Designing a nanobody against a HigA antidote protein

The target is a bacterial addiction module antidote protein of the HigA family: MEKLRNITPGEILLEEFLIPLEISQYRLSKDLEIPQTRVSEIIKGNRRISADTAVRLSAYFGNSAKFWLGLQDDYDIENEMSEKSNEVKRIIRIRKVKEKIKTANDEIF

The starting nanobody, numbered sequentially along its chain: QLQLVESGGGLVQAGGSMRLSCAASRNIVEYNVGWHRQAPGKQRELVAKILFGIARYADSVKGRFTISRDNTKNTVYLQMNSLKVEDTAVYYCAAHDFSTSEDYWGQGTQVTVSS

Structure prediction before any mutation:
């Protein structure tokens, strides 16, 4: 059964950090010393939070860089699992065939 | 080590309301906290989740269930309205730590909806 859609990293940055703290995307970009387009693309969901951005966000907001990276990694993995379910199933079948060959060889003895 | 304790379950008639609580042993504001349920003979399913103030719901409970949090009490709530017999299940609270990829689970609380 598929999980609920993940909350995007951009949603969290905008709705739970910028808006409550009254920080504009422009001000964030200046304070983090990164391009304004990087901030806007992350918020729109068009760019992942890199390690560089995660460290800057961590320094600025005081939470861990691993929170930002983990949030992004979970989002990316869930999207890939949803989009590539057939590919993943094919790879699992390959592993299971290899496991059957190994088990059959062990049982000969 | 994070501990989660569910409470608030019990017996309720169809159409009724019930509020579940998930009390955490420490701050969980940066955790993805969800309510899961498992009916007899069925797979466990996620029905609602919350991260900070942003919530998501399964289609089966949208408009009837509301997840919320009180960070001063380290507690997440599930308000269940317009309950149906098919909502009968053991309800589990779960929290996901993005920093470590670890998951924590409560022991569950039974919800029984009678017709």
């Amino acid at each position: 059964m598929e999980k609920l859609r993940n909350i995007t990293p951009g949603e969290i940055l905008l709705e739970e950090f910028l808006i409550p703290l009254e920080i504009s995307q422009y001000r964030l970009s200046k304070d983090l010393e990164i391009p304004q387009t990087r901030v806007s693309e992350i918020i729109k969901g068009n760019r992942r939070i890199s390690a560089d951005t995660a460290v800057r966000l961590s320094a600025y907001f005081g939470n861990s860089a691993k929170f930002w990276l983990g949030l992004q990694d979970d989002y990316d993995i869930e999207n890939e699992m949803s989009e590539k379910s057939n590919e993943v199933k094919r790879i699992i079948r390959i592993r299971k065939v290899k496991e059957k060959i190994k088990t059959a060889n062990d049982e000969i003895f | 080590q994070l501990q989660l304790v569910e409470s608030g379950g019990g017996l309720v008639q169809a159409g009724g309301s019930m509020r579940l609580s998930c009390a955490a042993s420490r701050n969980i504001v940066e955790y993805n906290v969800g309510w899961h349920r498992q009916a007899p003979g069925k797979q466990r399913e996620l029905v609602a989740k919350i991260l900070f103030g942003i919530a998501r719901y399964a289609d089966s409970v949208k408009g009837r269930f509301t997840i919320s949090r009180d960070n001063t009490k380290n507690t997440v709530y599930l308000q269940m309205n317009s309950l149906k017999v098919e909502d009968t299940a053991v309800y589990y609270c779960a929290a996901h730590d993005f920093s470590t990829s670890e998951d924590y689970w409560g022991q569950g609380t039974q919800v029984t909806v009678s017709s």

Every structure and binding verdict here comes from a computed prediction, not a measurement.

1. Problem: How does F to R at position 52 alter the way the binder recognises the target? Solution: Predicted recognition worsens, so the starting design remains the incumbent. In CDR2, F52 rests against the target's I12, E16, F17 and F67. Arginine keeps only E16 and F17, suggesting that this largely oily patch prefers a ring to a charge.

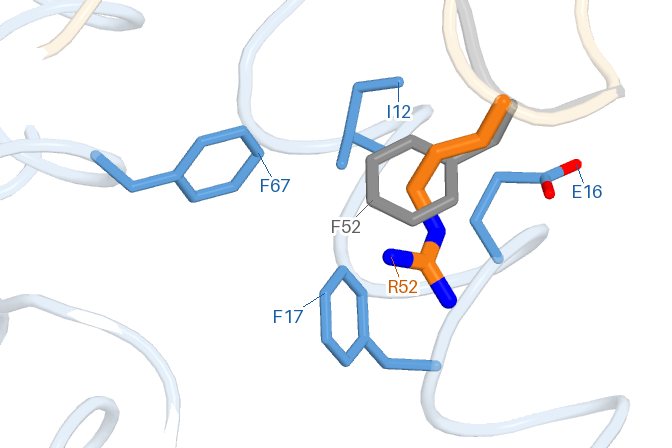
F to R at position 52, with the old side chain gray, the new one orange, and target I12, E16, F17 and F67 blue. The close-ups each come from a single predicted structure, whose polar contacts are dashed; the text goes by what most predictions agree on, which may be fewer bonds.

2. Problem: With E to V at position 30, would you call the result a stronger or weaker binder? Solution: Much weaker, as modelled. In CDR1, E30 hydrogen bonds to target N63 and lies against target F67. Valine, short and unable to form that bond, holds no lasting contact.

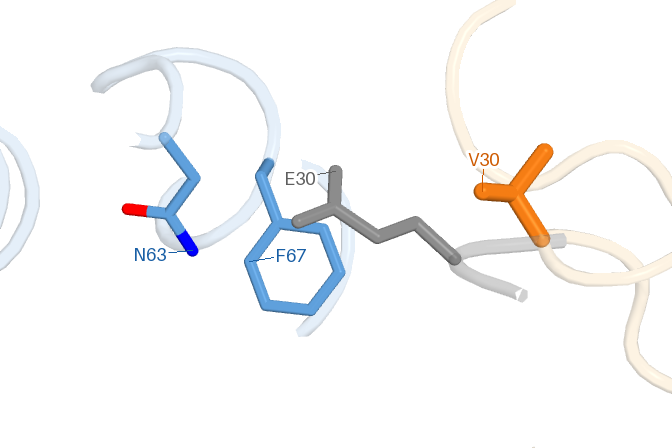
E to V at position 30, beside target N63 and F67.

3. Problem: Suppose someone changes E to D at position 30. Is that an upgrade for binding? Solution: No, a predicted downgrade. Aspartate keeps the charge and the contact with target F67 but loses the bond to target N63. Glutamate's reach therefore seems to matter.

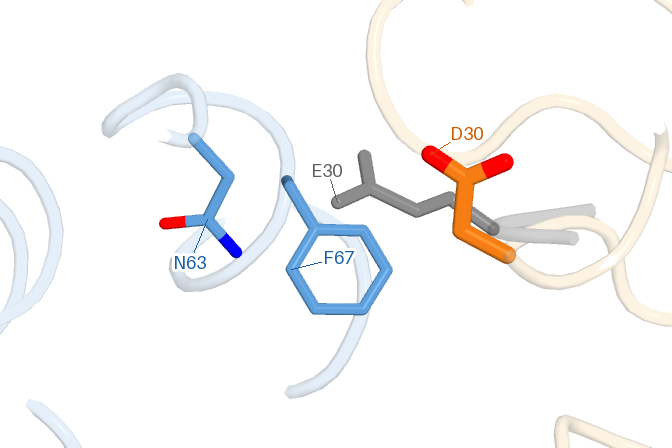
E to D at position 30, beside target N63 and F67.

4. Problem: Does combining G to P at position 53, R to Y at position 56 and A to S at position 58 weaken or strengthen the association? Solution: It greatly weakens the predicted association. In the incumbent's CDR2, the G53 backbone bonds to target E16, and R56 pairs with target E11. The variant cannot be placed reliably, so its contacts cannot show which edit is responsible.

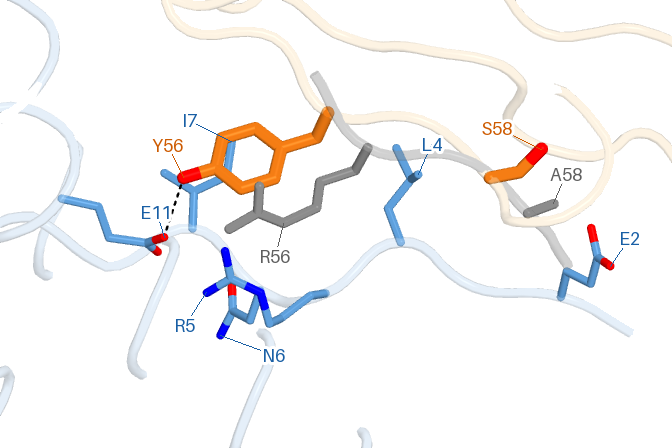
R to Y at position 56 and A to S at position 58, near target E2, L4, I7 and E11.

5. Problem: Is R to Y at position 56, alone, an improvement or a regression over the incumbent? Solution: A large predicted regression. Arginine lies along target L4 and I7 and forms a salt bridge with target E11, which neutral tyrosine cannot replace. Again no dependable binding position emerges, so this edit could suffice to explain the previous result.

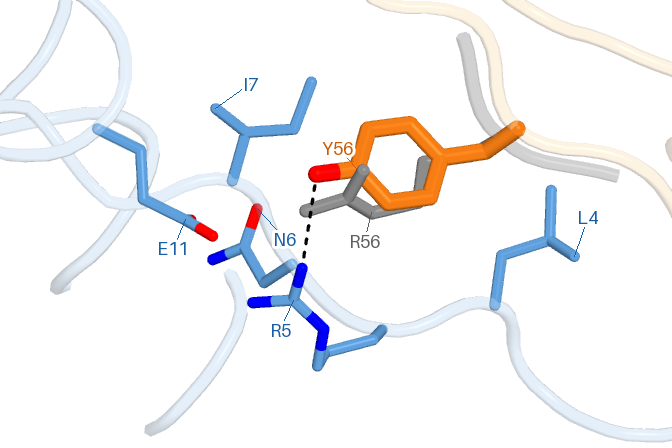
R to Y at position 56, near target L4, I7 and E11.

6. Problem: How does Y to F at position 57 alter recognition? Solution: Predicted recognition is essentially unchanged, and the incumbent stays. Either ring at this CDR2 position only grazes target L4, so the hydroxyl appears dispensable.

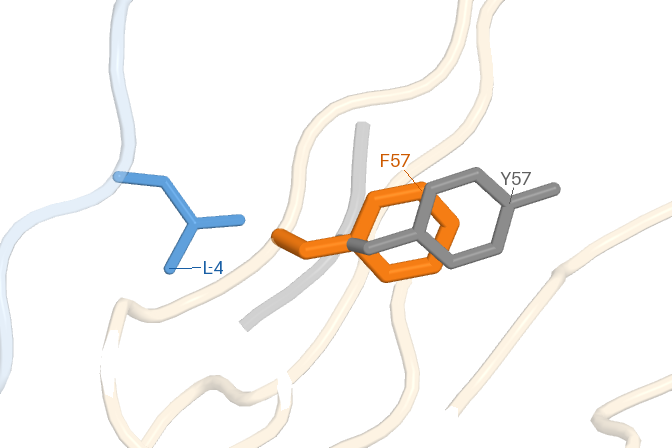
Y to F at position 57, beside target L4.

7. Problem: With I to V at position 54, is the binder stronger or weaker? Solution: Neither; the prediction is comparable, and isoleucine stays. The smaller CDR2 side chain gives up target E11 and E15 but still meets I7, I12 and E16, which apparently suffices.

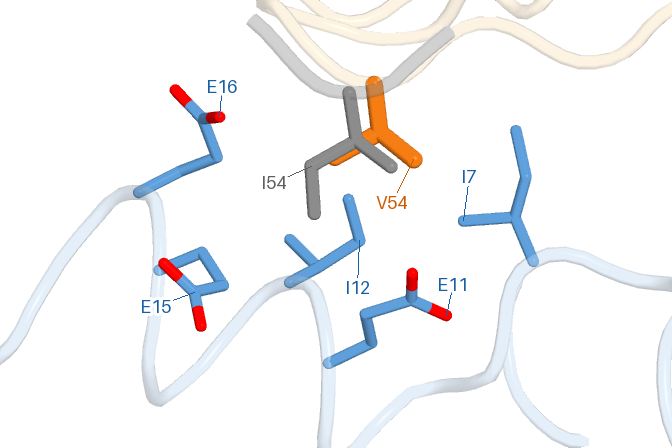
I to V at position 54, among target I7, E11, I12, E15 and E16.

8. Problem: Suppose someone combines E to D at position 30, H to Y at position 96 and S to D at position 99. Is that an upgrade? Solution: No, a computed downgrade. The bond to target N63 disappears again. In CDR3, Y96 loses histidine's hydrogen bond to target D74, while D99 preserves one to target S64. The edit at position 30 hurts alone, leaving the others' share uncertain.

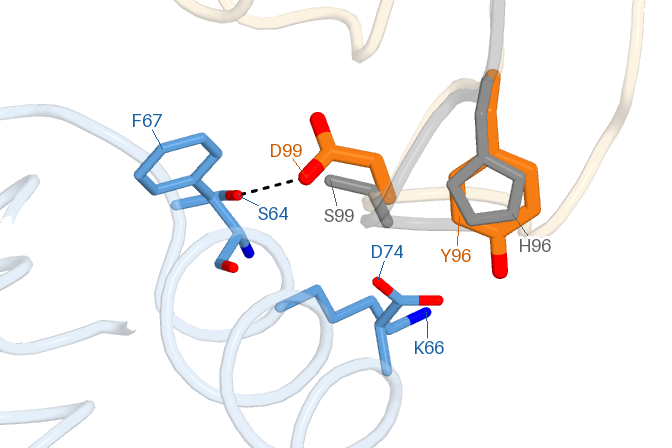
S to D at position 99 and H to Y at position 96, with target S64, K66, F67 and D74.

9. Problem: Does K to R at position 49 weaken or strengthen the association? Solution: It does neither in the model, so lysine stays. Arginine at this CDR2 position still touches target L4 but drops the hydrogen bonds to target N6 and the R5 backbone, suggesting that they contribute little.

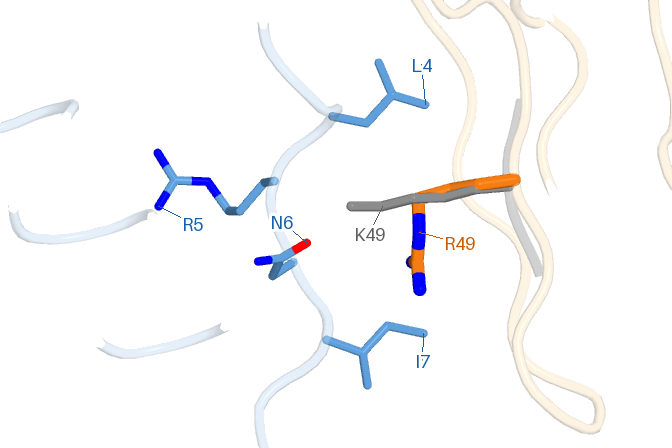
K to R at position 49, near target L4, R5, N6 and I7.

10. Problem: In terms of binding, is A to I at position 58 an improvement or a regression? Solution: A predicted improvement, and this variant becomes the incumbent. Alanine hardly reaches target L4, whereas isoleucine settles against target E2 and L4, plausibly burying more surface. The target's R5 backbone also trades its bond with binder K49 for one with R56.

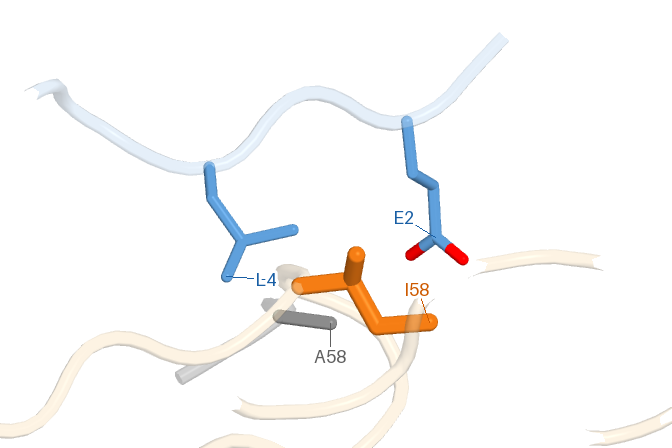
A to I at position 58, beside target E2 and L4.

11. Problem: How does S to T at position 99 alter recognition? Solution: Modelled recognition is about the same, so serine stays. Serine hydrogen bonds to target S64 and the F67 backbone. Threonine loses those bonds but leans on target K66 and F67, perhaps an even trade.

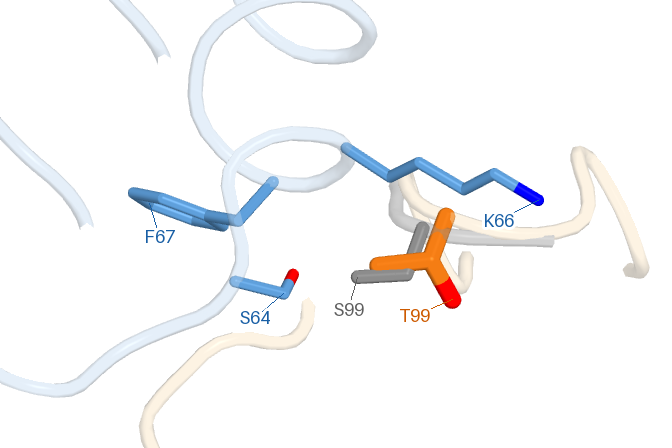
S to T at position 99, with target S64, K66 and F67.

12. Problem: With I to T at position 54, would you expect a stronger or weaker binder? Solution: Stronger, by prediction, and the edit joins I58 in the incumbent. Threonine sheds much of isoleucine's packing but keeps target I7 and hydrogen bonds to target E16 through both side chain and backbone. Since similarly sized valine makes no difference, the hydroxyl is the likely advantage.

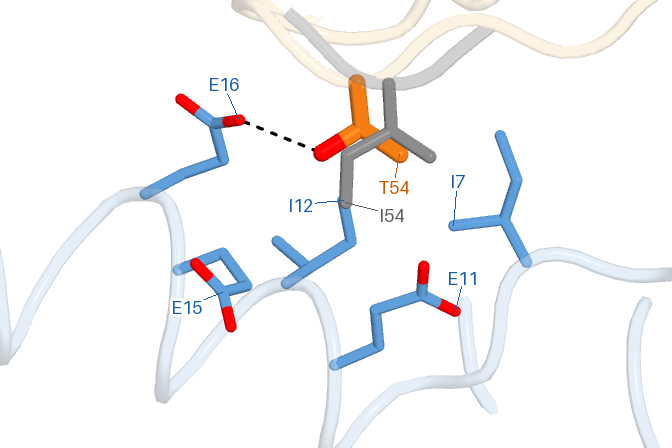
I to T at position 54, among target I7, E11, I12, E15 and E16.

13. Problem: Suppose someone makes R to G at position 56, Y to H at position 57 and S to G at position 99. Is that an upgrade? Solution: No, a predicted downgrade. The glycines forfeit the salt bridge to target E11 and the hydrogen bond to target S64, while H57, like tyrosine, merely brushes target L4. Lost side chains are a plausible cause, though no edit is isolated.

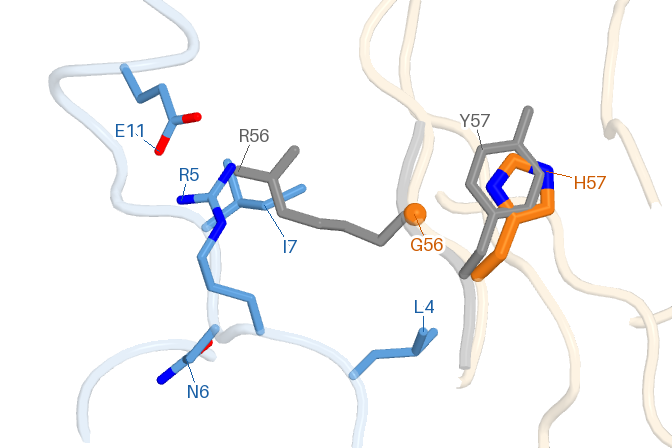
R to G at position 56 and Y to H at position 57, near target L4, R5, I7 and E11.

14. Problem: Does H to R at position 96 weaken or strengthen the association? Solution: It weakens the computed association. The hydrogen bond to target D74 becomes a salt bridge, yet binder E30 loses target N63 and binder F52 loses target F17. The longer side chain may shift the binder at their expense.

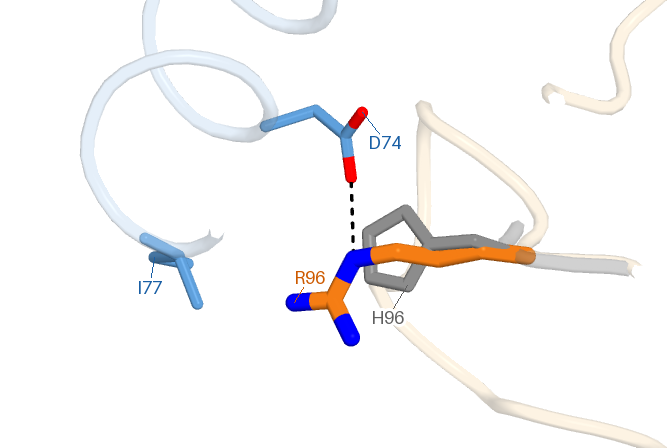
H to R at position 96, near target D74 and I77, with the old binder overlaid on the new pose.

15. Problem: Are V to R at position 29, H to R at position 96 and S to T at position 99 together an improvement or a regression? Solution: A predicted regression. Position 29, in CDR1, makes no stable contact before or after. Binder R96 pairs with target D74, but binder E30 and T99 come away from the target, again suggesting a shifted fit.

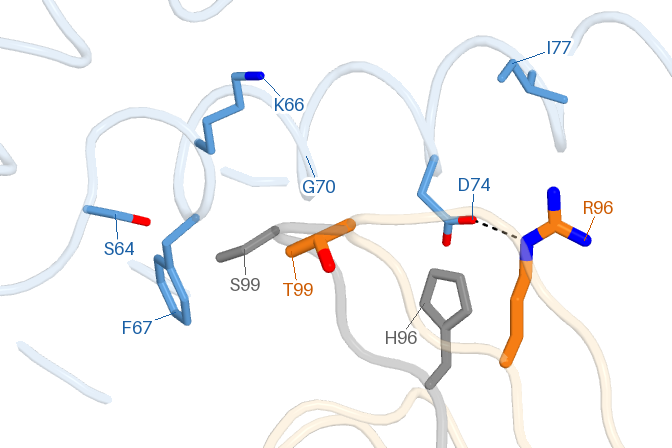
S to T at position 99 and H to R at position 96, with target S64, K66, F67 and D74.

16. Problem: How does F to R at position 98 alter recognition? Solution: Predicted recognition worsens sharply. In CDR3, F98 covers target F67, G70, L71 and D74 along a helix. Arginine retains only D74, and binder E30 loses its contacts too. The new salt bridge to target D74 seems poor compensation for lost hydrophobic packing.

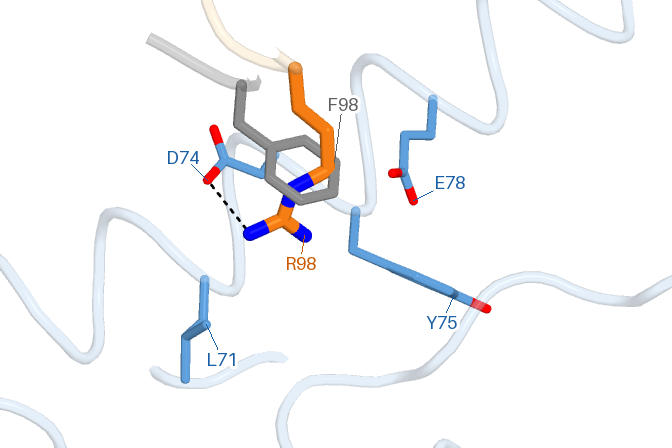
F to R at position 98, near target L71, D74, Y75 and E78, with the old binder overlaid on the new pose.

17. Problem: If S to T at position 99 is made with T54 now present, is the binder stronger or weaker? Solution: Neither; predicted binding is comparable, and the incumbent stands. Threonine again gives up serine's hydrogen bonds while resting against target K66 and F67.

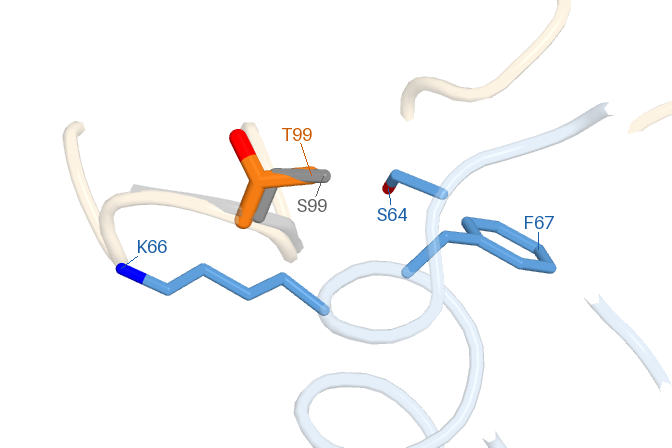
S to T at position 99, beside target S64, K66 and F67.

18. Problem: Suppose someone combines N to L at position 32, H to R at position 96 and S to T at position 99. Is that an upgrade? Solution: Yes, a predicted upgrade, and all three enter the incumbent. In CDR1, where N32 has no regular partner, L32 meets the target's terminal F109. Binder R96 pairs with target D74, bonds to the E107 backbone and also touches F109, while binder T99 lies against target K66 and F67. Framework residues R44 and L46 help hold the same tail. Engaging it probably explains the gain, but L32 is never tested alone, so credit belongs to the combination.

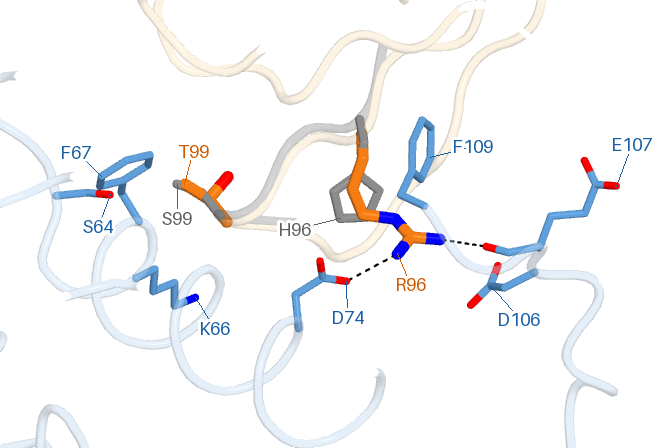
S to T at position 99 and H to R at position 96, with target K66, F67, D74, E107 and F109.

19. Problem: Does K to D at position 49 weaken or strengthen the association? Solution: It greatly weakens the predicted association, so lysine stays. In the incumbent, K49 touches target L4, I7 and F109, bonds to the F109 backbone and forms a salt bridge with target E78. The variant yields no trustworthy placement, but a short acid would plausibly lose that reach and repel E78.

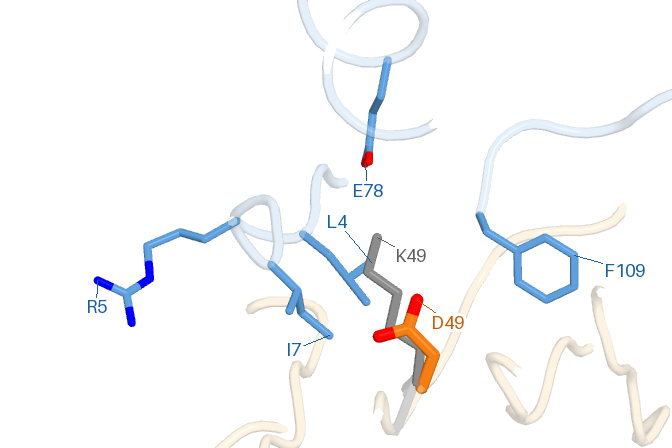
K to D at position 49, near target L4, R5, I7, E78 and F109, with the variant overlaid on the earlier design's pose.

The best design is variant 18, predicted to bind far better than the start: QLQLVESGGGLVQAGGSMRLSCAASRNIVEYLVGWHRQAPGKQRELVAKILFGTARYIDSVKGRFTISRDNTKNTVYLQMNSLKVEDTAVYYCAARDFTTSEDYWGQGTQVTVSS

It carries N to L at position 32, I to T at position 54, A to I at position 58, H to R at position 96 and S to T at position 99.

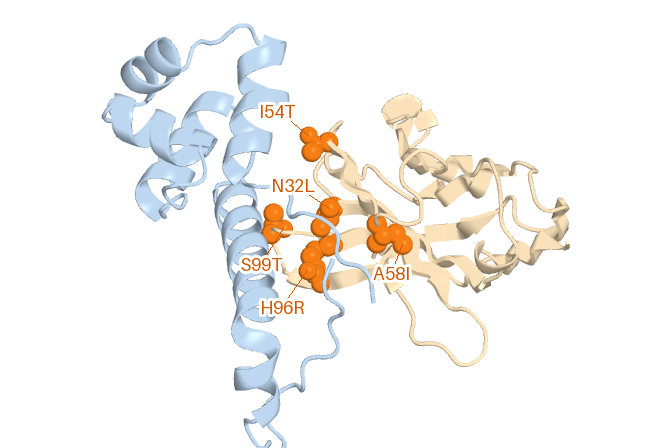
The final complex, with the target pale blue, the binder pale orange and side chains that differ from the start as orange spheres.

The predictions favor phenylalanines at binder positions 52 and 98, covering the target's hydrophobic helix surfaces around I12, F17, F67 and L71. Around them they favor long charged side chains: glutamate at 30 to reach target N63, arginine at 56 to pair with target E11, and a positive residue at 49, near target E78. Threonine at 54 suits target E16, and isoleucine at 58 suits target L4. Binder L32, R96 and T99 are favored as a set, with which the binder engages the target's tail at E107 and F109.

Conservative edits at binder positions 57 and 99 are tolerated. The predictions argue against putting arginine in place of either central phenylalanine, shortening E30, replacing R56 with tyrosine, reversing the charge at 49, or introducing R96 alone. A new salt bridge to target D74 does not appear to pay when established contacts are lost with it.